Substitutions in a nanobody against an isochorismatase-like protein

The target, an isochorismatase-like domain-containing protein from Alphaproteobacteria: MSSRDLFGVTEADPPVLVCADLQCEYLAEGRKHLIADGDVIMARCRQLIALWRDNLWPVIHLKRIAQAAWFNPASNLTNWLDDFKPRPGELAFEHPLPSAYSSARFAEYMSNMRSMRCVLLGFSLDETVLSTVVDGFHRSHRYQVIADAVACRQACVGDVASYKLVVTKVISNFAGVLDSAELIGASGRLAV

The starting nanobody (VHH): QVQLQESGGGLVQAGGSLRLSCAASGRTSSTYVMGWFRQAPGKEREFVAAVLLSFDFTYYADSVKGRFTISRDNAKNTVFLQMNSLKPEDTAVYYCAGSRRNSSLAAEEAYAYWGKGTQVTVSS

Predicted complex (target, then binder):
Amino acid sequence: MSSRDLFGVTEADPPVLVCADLQCEYLAEGRKHLIADGDVIMARCRQLIALWRDNLWPVIHLKRIAQAAWFNPASNLTNWLDDFKPRPGELAFEHPLPSAYSSARFAEYMSNMRSMRCVLLGFSLDETVLSTVVDGFHRSHRYQVIADAVACRQACVGDVASYKLVVTKVISNFAGVLDSAELIGASGRLAV
Amino acid sequence: QVQLQESGGGLVQAGGSLRLSCAASGRTSSTYVMGWFRQAPGKEREFVAAVLLSFDFTYYADSVKGRFTISRDNAKNTVFLQMNSLKPEDTAVYYCAGSRRNSSLAAEEAYAYWGKGTQVTVSS
Repeated sequence: MSSRDLFGVTEADPPVLVCADLQCEYLAEGRKHLIADGDVIMARCRQLIALWRDNLWPVIHLKRIAQAAWFNPASNLTNWLDDFKPRPGELAFEHPLPSAYSSARFAEYMSNMRSMRCVLLGFSLDETVLSTVVDGFHRSHRYQVIADAVACRQACVGDVASYKLVVTKVISNFAGVLDSAELIGASGRLAV
Repeated sequence: QVQLQESGGGLVQAGGSLRLSCAASGRTSSTYVMGWFRQAPGKEREFVAAVLLSFDFTYYADSVKGRFTISRDNAKNTVFLQMNSLKPEDTAVYYCAGSRRNSSLAAEEAYAYWGKGTQVTVSS
């Protein structure tokens, strides 16, 4: 699915931005979920979220919350990162397993969309994003993942840049992959 | 053209209940979202609740979660707001609104059609 398909003129709904797990856990030093390149990736996420908000397009938020050793609600690390708190009217879905579809309400929302125009960003590319796009693919829900707005965990095999390329290649079997510049360029043409 | 008409407003004591109705008429077939907003004297209009009509997916403002329920009757193009455990701060003019698109649910600018409002007054 190209950026043109996301912004084409239709009676259908505008594209939906899905923000995966923009939570404090992923920036906590010394923990296994720490992401690589967090500052750069967060800057891109801010830019895309601002684009959606400026257009009054739907933004939805995924939050990993589990009764487990990780993502436990007793931990303040489950909190949204300050810049990424949902605004009024933005849906939020808690998911206990890596796939966002482990949230029944998220699964219901996705299954009933009139048009499947979803852009996905956030953390981590190699867990929540991967699990969600694979699960979505089997449900006929194909996402557009924004390559420079997703981050892998820093604790990986080899150097993280090469690891991210491999994971991104795997992702491309189940989802479209765009960079933020390509997406932003397409939106500007449609907005004019 | 879609026209919206609210009804069911009135005076009620704190702790009481009230049910608002919003009847839609005209070219209603393309409406995707129906929502309720409210405006207290001297305050800006604020979002209350919305429903995505194709599958009755509901969303509520934090201030009303657990007390208010939005629902609808497809056969009559009517959306309801059941308001329970009412408080004096719920006093406002309540507006029904609709949109053809899935958009920001709480942004009043995203809604194309508006009713004229119905007064709800909650006395202590």

The site on the target combined helical residues (R105, E108, Y109, N112), strand residues (V16, L91, F93) and loops (A12 to P14, L56 to P58, R87 to E90, R114). The nanobody approached it with all three CDRs. Numbering is sequential along each chain rather than by an antibody scheme. All structures and binding effects here came from computational prediction, not from experiments. Each design was compared with the reference, meaning the best design up to that point, initially the starting nanobody.

1. Y32->I, in CDR1, had a negative predicted effect. The tyrosine had packed against target R114, which isoleucine only grazed. The pose shifted, and binder N102 lost its packing and backbone hydrogen bond with target D13 while picking up target M113. An aromatic ring can lie along an arginine side chain, and a short branched group was probably a poor replacement.

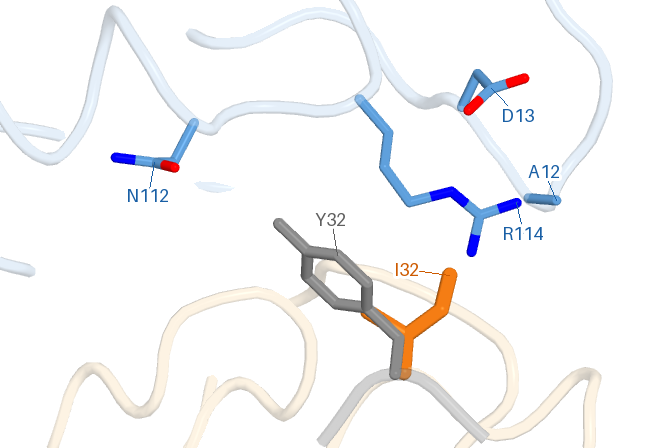
Y32->I is shown near target D13 and R114, with the old side chain in gray, the new one in orange and target residues in blue. Only one of the repeated predictions is pictured each time, with dashes for its possible hydrogen bonds; the description keeps to bonds found in a majority of the models.

2. With N102->D, in CDR3, predicted binding was much weaker. Asparagine had packed on target D13 and made a backbone hydrogen bond with it. Aspartate kept the hydrogen bond to target Y109 but left D13 for target P58, plausibly because the two carboxylates repelled each other. In CDR2, F57 also lost target Y109, and T58 lost its backbone hydrogen bond to target R105.

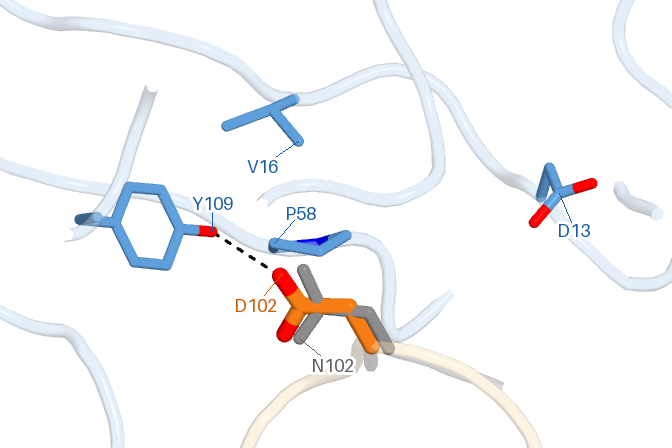
N102->D is shown with target D13, P58 and Y109.

3. A107->K, in CDR3, scored about level with the reference and was not kept. Alanine had hardly reached target L56, whereas lysine packed against it. A long, flexible side chain apparently fitted here, but the added contact brought no predicted benefit.

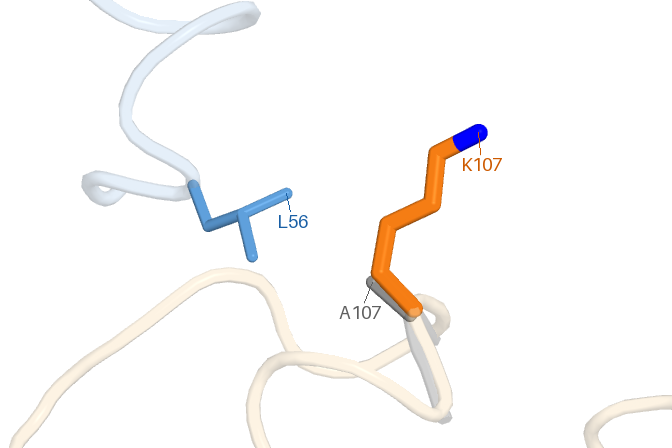
A107->K is shown beside target L56.

4. The modelled interface deteriorated sharply with Y59->M, in CDR2. Tyrosine had packed on target G89 and L91 and hydrogen-bonded to the G89 backbone. Methionine kept the packing and added target E90, but had no hydroxyl for that bond. Binder T58 also lost its bond to target R105. Extra packing seemed unable to replace a well-placed polar anchor.

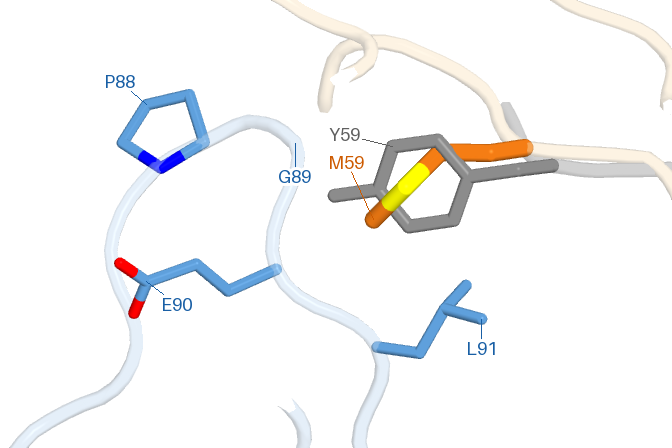
Y59->M is shown with target G89, E90 and L91.

5. Y32->N scored far below the reference. Asparagine found no stable partner where the tyrosine had rested on target R114, and binder N102 stopped packing on target D13. A small amide probably offered too little reach and surface to stand in for the ring.

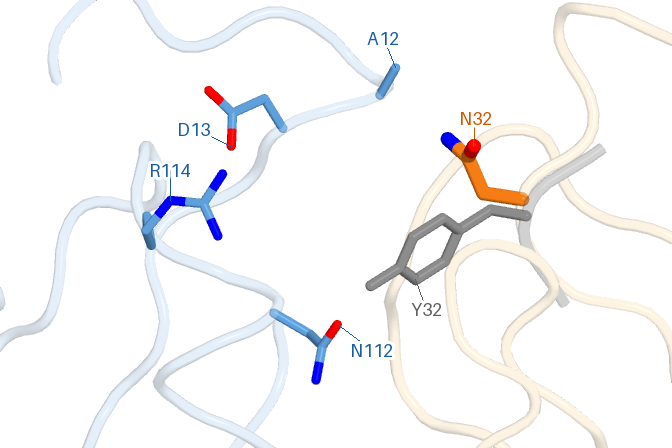
Y32->N is shown near target D13, N112 and R114.

6. For Y32->T, predicted binding was weaker. Threonine likewise failed to hold target R114, and the packing of binder N102 on target D13 disappeared again. Keeping a hydroxyl on a much shorter side chain was not enough, which suggested that the ring mattered.

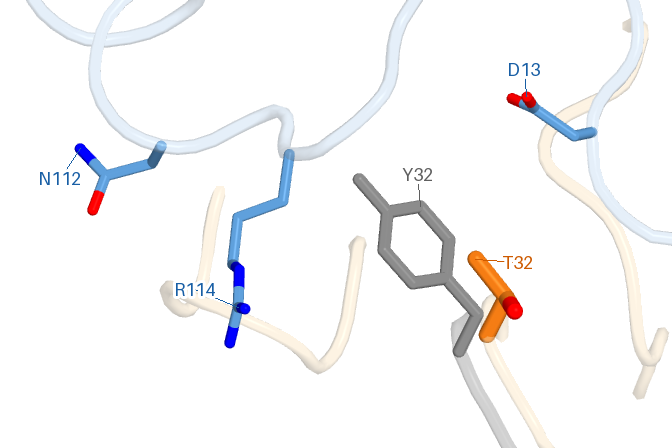
Y32->T is shown near target D13, N112 and R114.

7. The predicted effect of F55->L, in CDR2, was negative. Phenylalanine had spread across target E108, Y109 and N112 on the helix, while leucine retained only N112. The bond from binder T58 to target R105 was lost too. Leucine preserved the hydrophobic character but probably lacked the breadth to cover this surface.

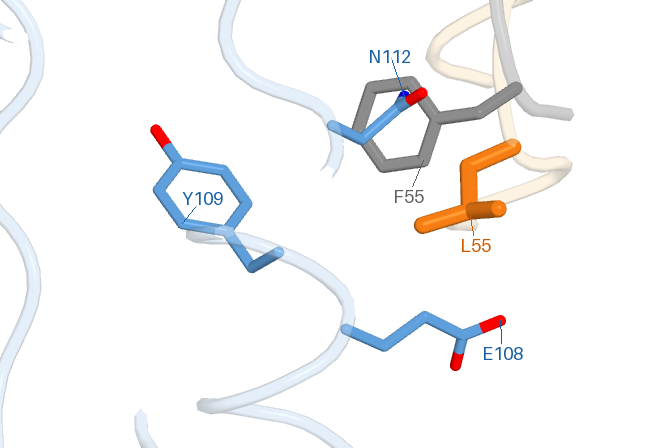
F55->L is shown against target E108, Y109 and N112.

8. With S103->G, in CDR3, the modelled interface improved, and this design became the reference. Serine had only brushed target L56 and P58, and glycine stayed just as loosely associated with L56 to P58. The gains came nearby as the pose shifted: binder N102 packed on target P58, and binder L105 formed a backbone-to-backbone hydrogen bond with target G89. Glycine's small size and conformational freedom may have let the loop settle more closely.

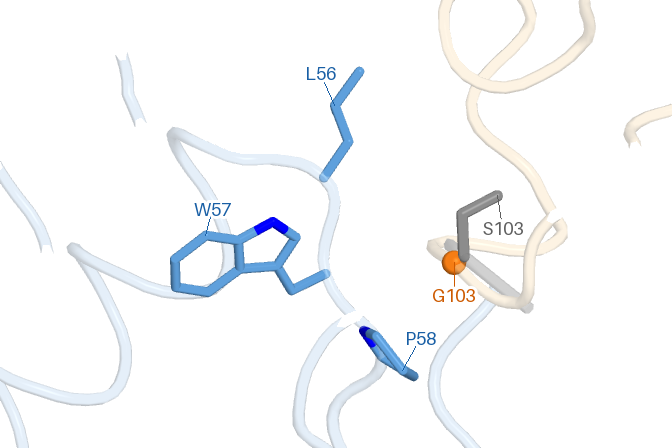
S103->G is shown with target L56, W57 and P58.

9. R101->T, in CDR3, had a strongly negative predicted effect. Arginine had packed on target P14, and with threonine the complex could not be placed reliably. The long cationic side chain may have suited the region around acidic target D13 or supported the CDR3 conformation, but the contacts did not establish a cause.

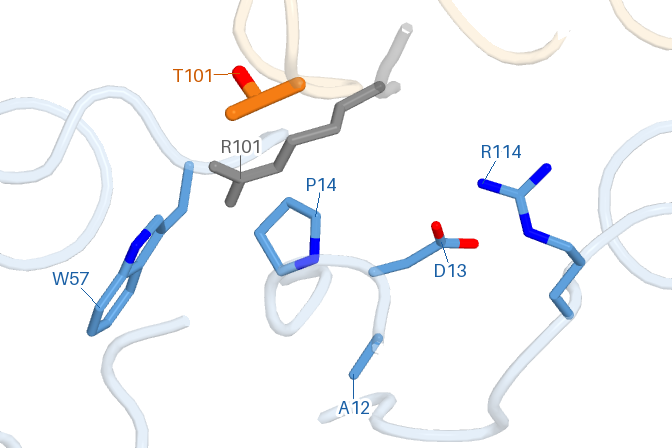
R101->T is shown near target D13, P14 and R114.

10. F55->L, now made alongside G103, scored below the reference. Leucine held target Y109 and N112 but missed E108. In the shifted pose, binder S30 gained a backbone hydrogen bond to target R114, while binder T58 lost its bond to target R105 and binder N102 its packing on target D13. In both backgrounds, the aromatic ring covered more of the helix.

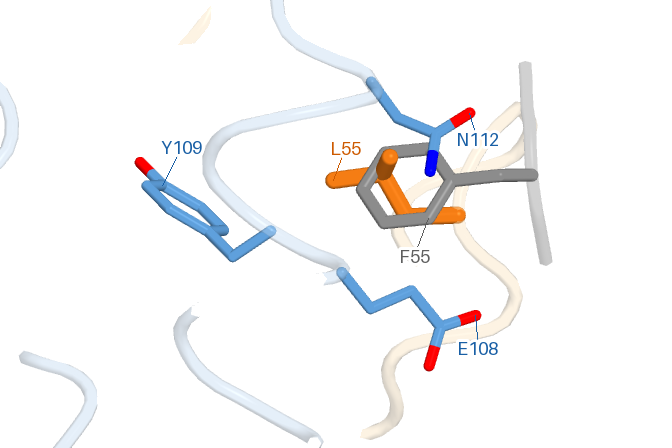
F55->L in the G103 background is shown with target E108, Y109 and N112.

11. Predicted binding weakened with Y32->G. Removing the side chain ended its packing on target R114, and the pose moved. Binder R100 lost its backbone hydrogen bond to R114, and binder N102 gave up target P58 and Y109 while gaining M113. The tyrosine thus appeared to help position CDR3 as well.

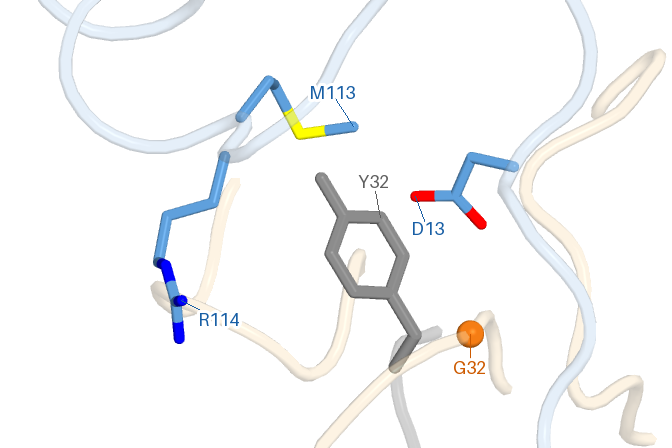
Y32->G is shown near target D13, M113 and R114.

12. F57->Y, in CDR2, made the modelled interface deteriorate substantially. Phenylalanine had nestled among target L91, F93, R105 and Y109, but tyrosine kept only L91. The rest of CDR2 shifted too, with F55 gaining target R105 and losing N112, and Y59 trading target L91 for P88. The added hydroxyl probably had no room or suitable partner in this largely hydrophobic patch.

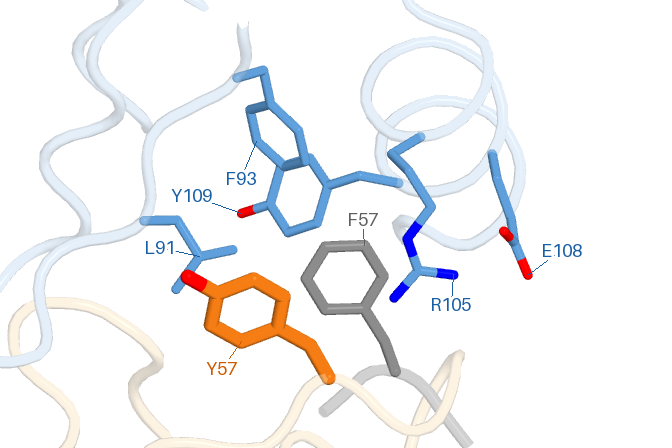
F57->Y is shown with target L91, F93, R105 and Y109.

13. Y32->K left predicted binding far weaker. Lysine abandoned target R114 and came only marginally near target A12 and D13. As the pose changed, binder R100, R101 and N102 lost their respective bond to target R114, packing on P14 and bond to D13. Repulsion from R114 may have compounded the loss of the ring, although neutral asparagine had also done very poorly here.

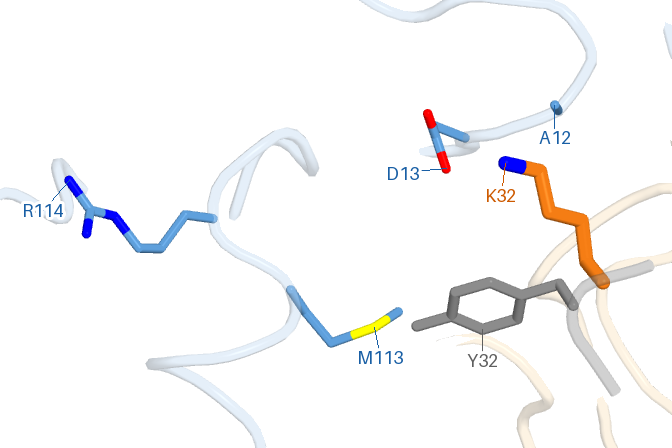
Y32->K is shown with target A12, D13 and R114.

14. The design with S104->Y, in CDR3, scored well below the reference. Serine had packed on target L56 and shared a backbone-to-backbone hydrogen bond with it. Tyrosine packed along target L56 to P58 but lost that bond. In the altered pose, binder Y32 and R100 let go of target R114, and binder Y59 switched its hydrogen bond from target G89 to E90. The bulky ring seemed to gain local contact by displacing the other anchors.

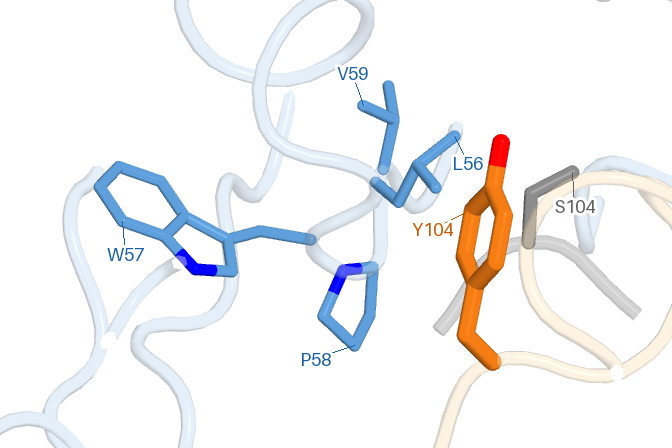
S104->Y is shown with target L56, W57 and P58, with the old binder laid onto the new pose.

15. For A107->W, the predicted effect was strongly negative. Alanine had sat just at the edge of target L56, and tryptophan yielded no dependable pose. Since lysine had been tolerated before the G103 change, the likely problem was the rigid bulk of the indole rather than length alone.

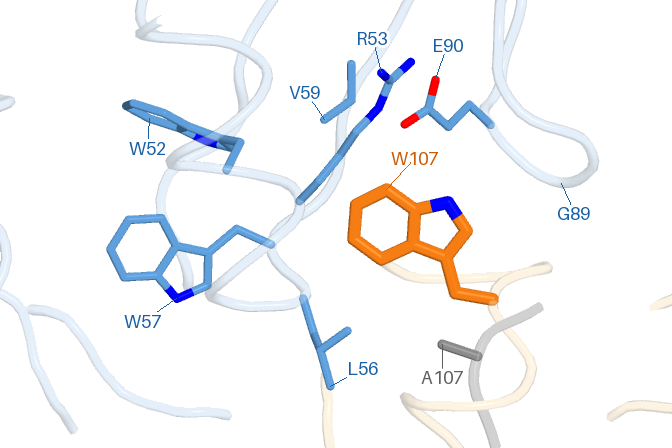
A107->W is shown near target R53, L56, W57 and G89.

16. Predicted binding was much weaker with L105->I, in CDR3. Both side chains packed on target G89 and L91, but isoleucine lost the backbone-to-backbone hydrogen bond with G89. The pose shifted, and binder T58 lost its bond to target R105. Branching next to the main chain may have hindered the close approach that leucine allowed.

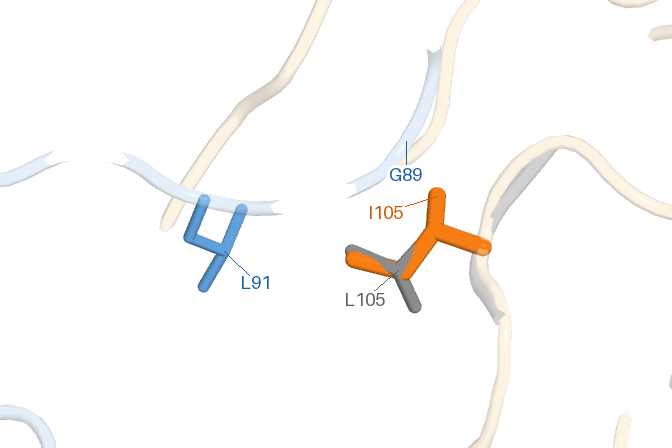
L105->I is shown with target G89 and L91.

17. L105->H also scored far below the reference. Leucine had combined packing on target G89 and L91 with a backbone bond, whereas histidine gave no trustworthy pose to inspect. Together with the isoleucine result, this suggested a need for both leucine's shape and its nonpolar character.

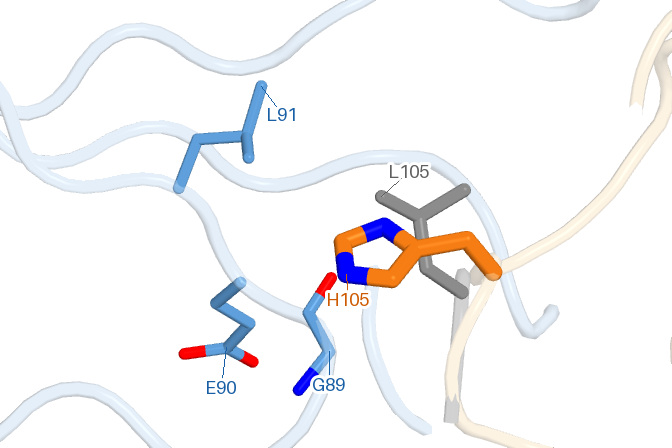
L105->H is shown near target G89, E90 and L91, with the variant laid onto the earlier design's pose.

18. S104->N had a positive predicted effect and became the reference. Asparagine preserved the backbone-to-backbone hydrogen bond with target L56. With a shift in pose, it exchanged serine's packing on L56 for packing on target G89 and added a hydrogen bond to the backbone of target P88. The compact amide appeared able to bridge two target loops without the disruption seen with tyrosine.

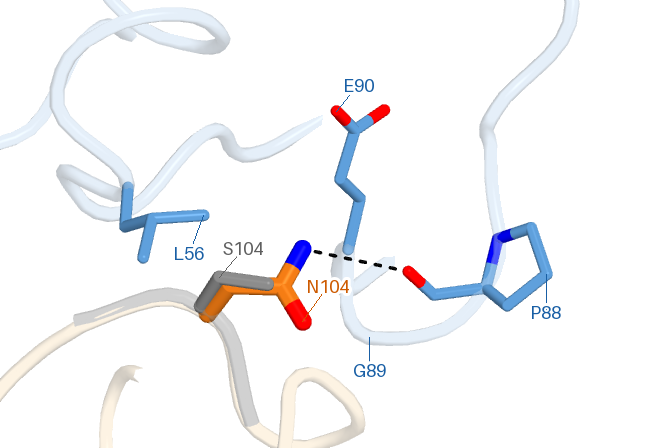
S104->N is shown with target L56, P88 and G89.

The best design overall carried S103->G and S104->N, scored above the starting nanobody and had a confidently predicted interface.

Its sequence: QVQLQESGGGLVQAGGSLRLSCAASGRTSSTYVMGWFRQAPGKEREFVAAVLLSFDFTYYADSVKGRFTISRDNAKNTVFLQMNSLKPEDTAVYYCAGSRRNGNLAAEEAYAYWGKGTQVTVSS

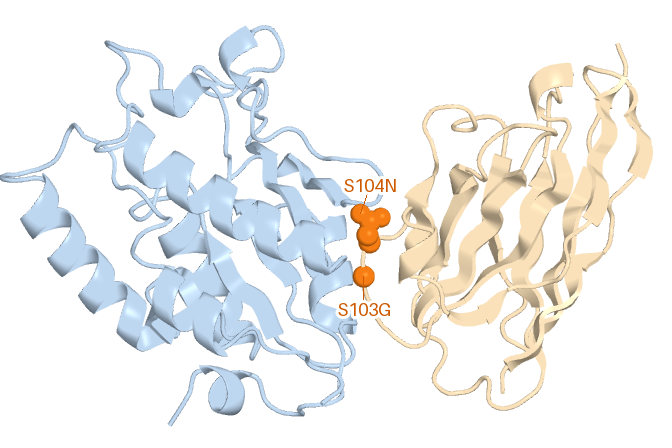
The final complex is shown with the target in pale blue, the binder in pale orange and the side chains that differ from the start as orange spheres.

For this target, the predictions favored aromatic binder residues at the main packing sites: Y32 on target R114, F55 across the target helix at E108 to N112, F57 against target L91, F93 and R105, and Y59 with its hydroxyl on the target G89 backbone. Binder L52 on target Y109 and A106 on target P88 added packing, though neither was varied. The bond from binder T58 to target R105 often vanished in lower-scoring designs, but the final design lacked it too, so it did not appear essential.

In CDR3, the predictions favored a close fit to the target's loops through backbone hydrogen bonds. That meant a neutral amide at binder position 102 beside target D13, glycine at 103, asparagine at 104 between target L56 and P88, and leucine at 105 against target G89 and L91. Arginine was preferred to threonine at 101, although it made no steady target contact in the final model. They argued against losing the ring at binder positions 32, 55 or 59, adding a hydroxyl at 57, placing a negative charge at 102, swapping leucine for isoleucine or histidine at 105, and putting bulky aromatics at 104 or 107.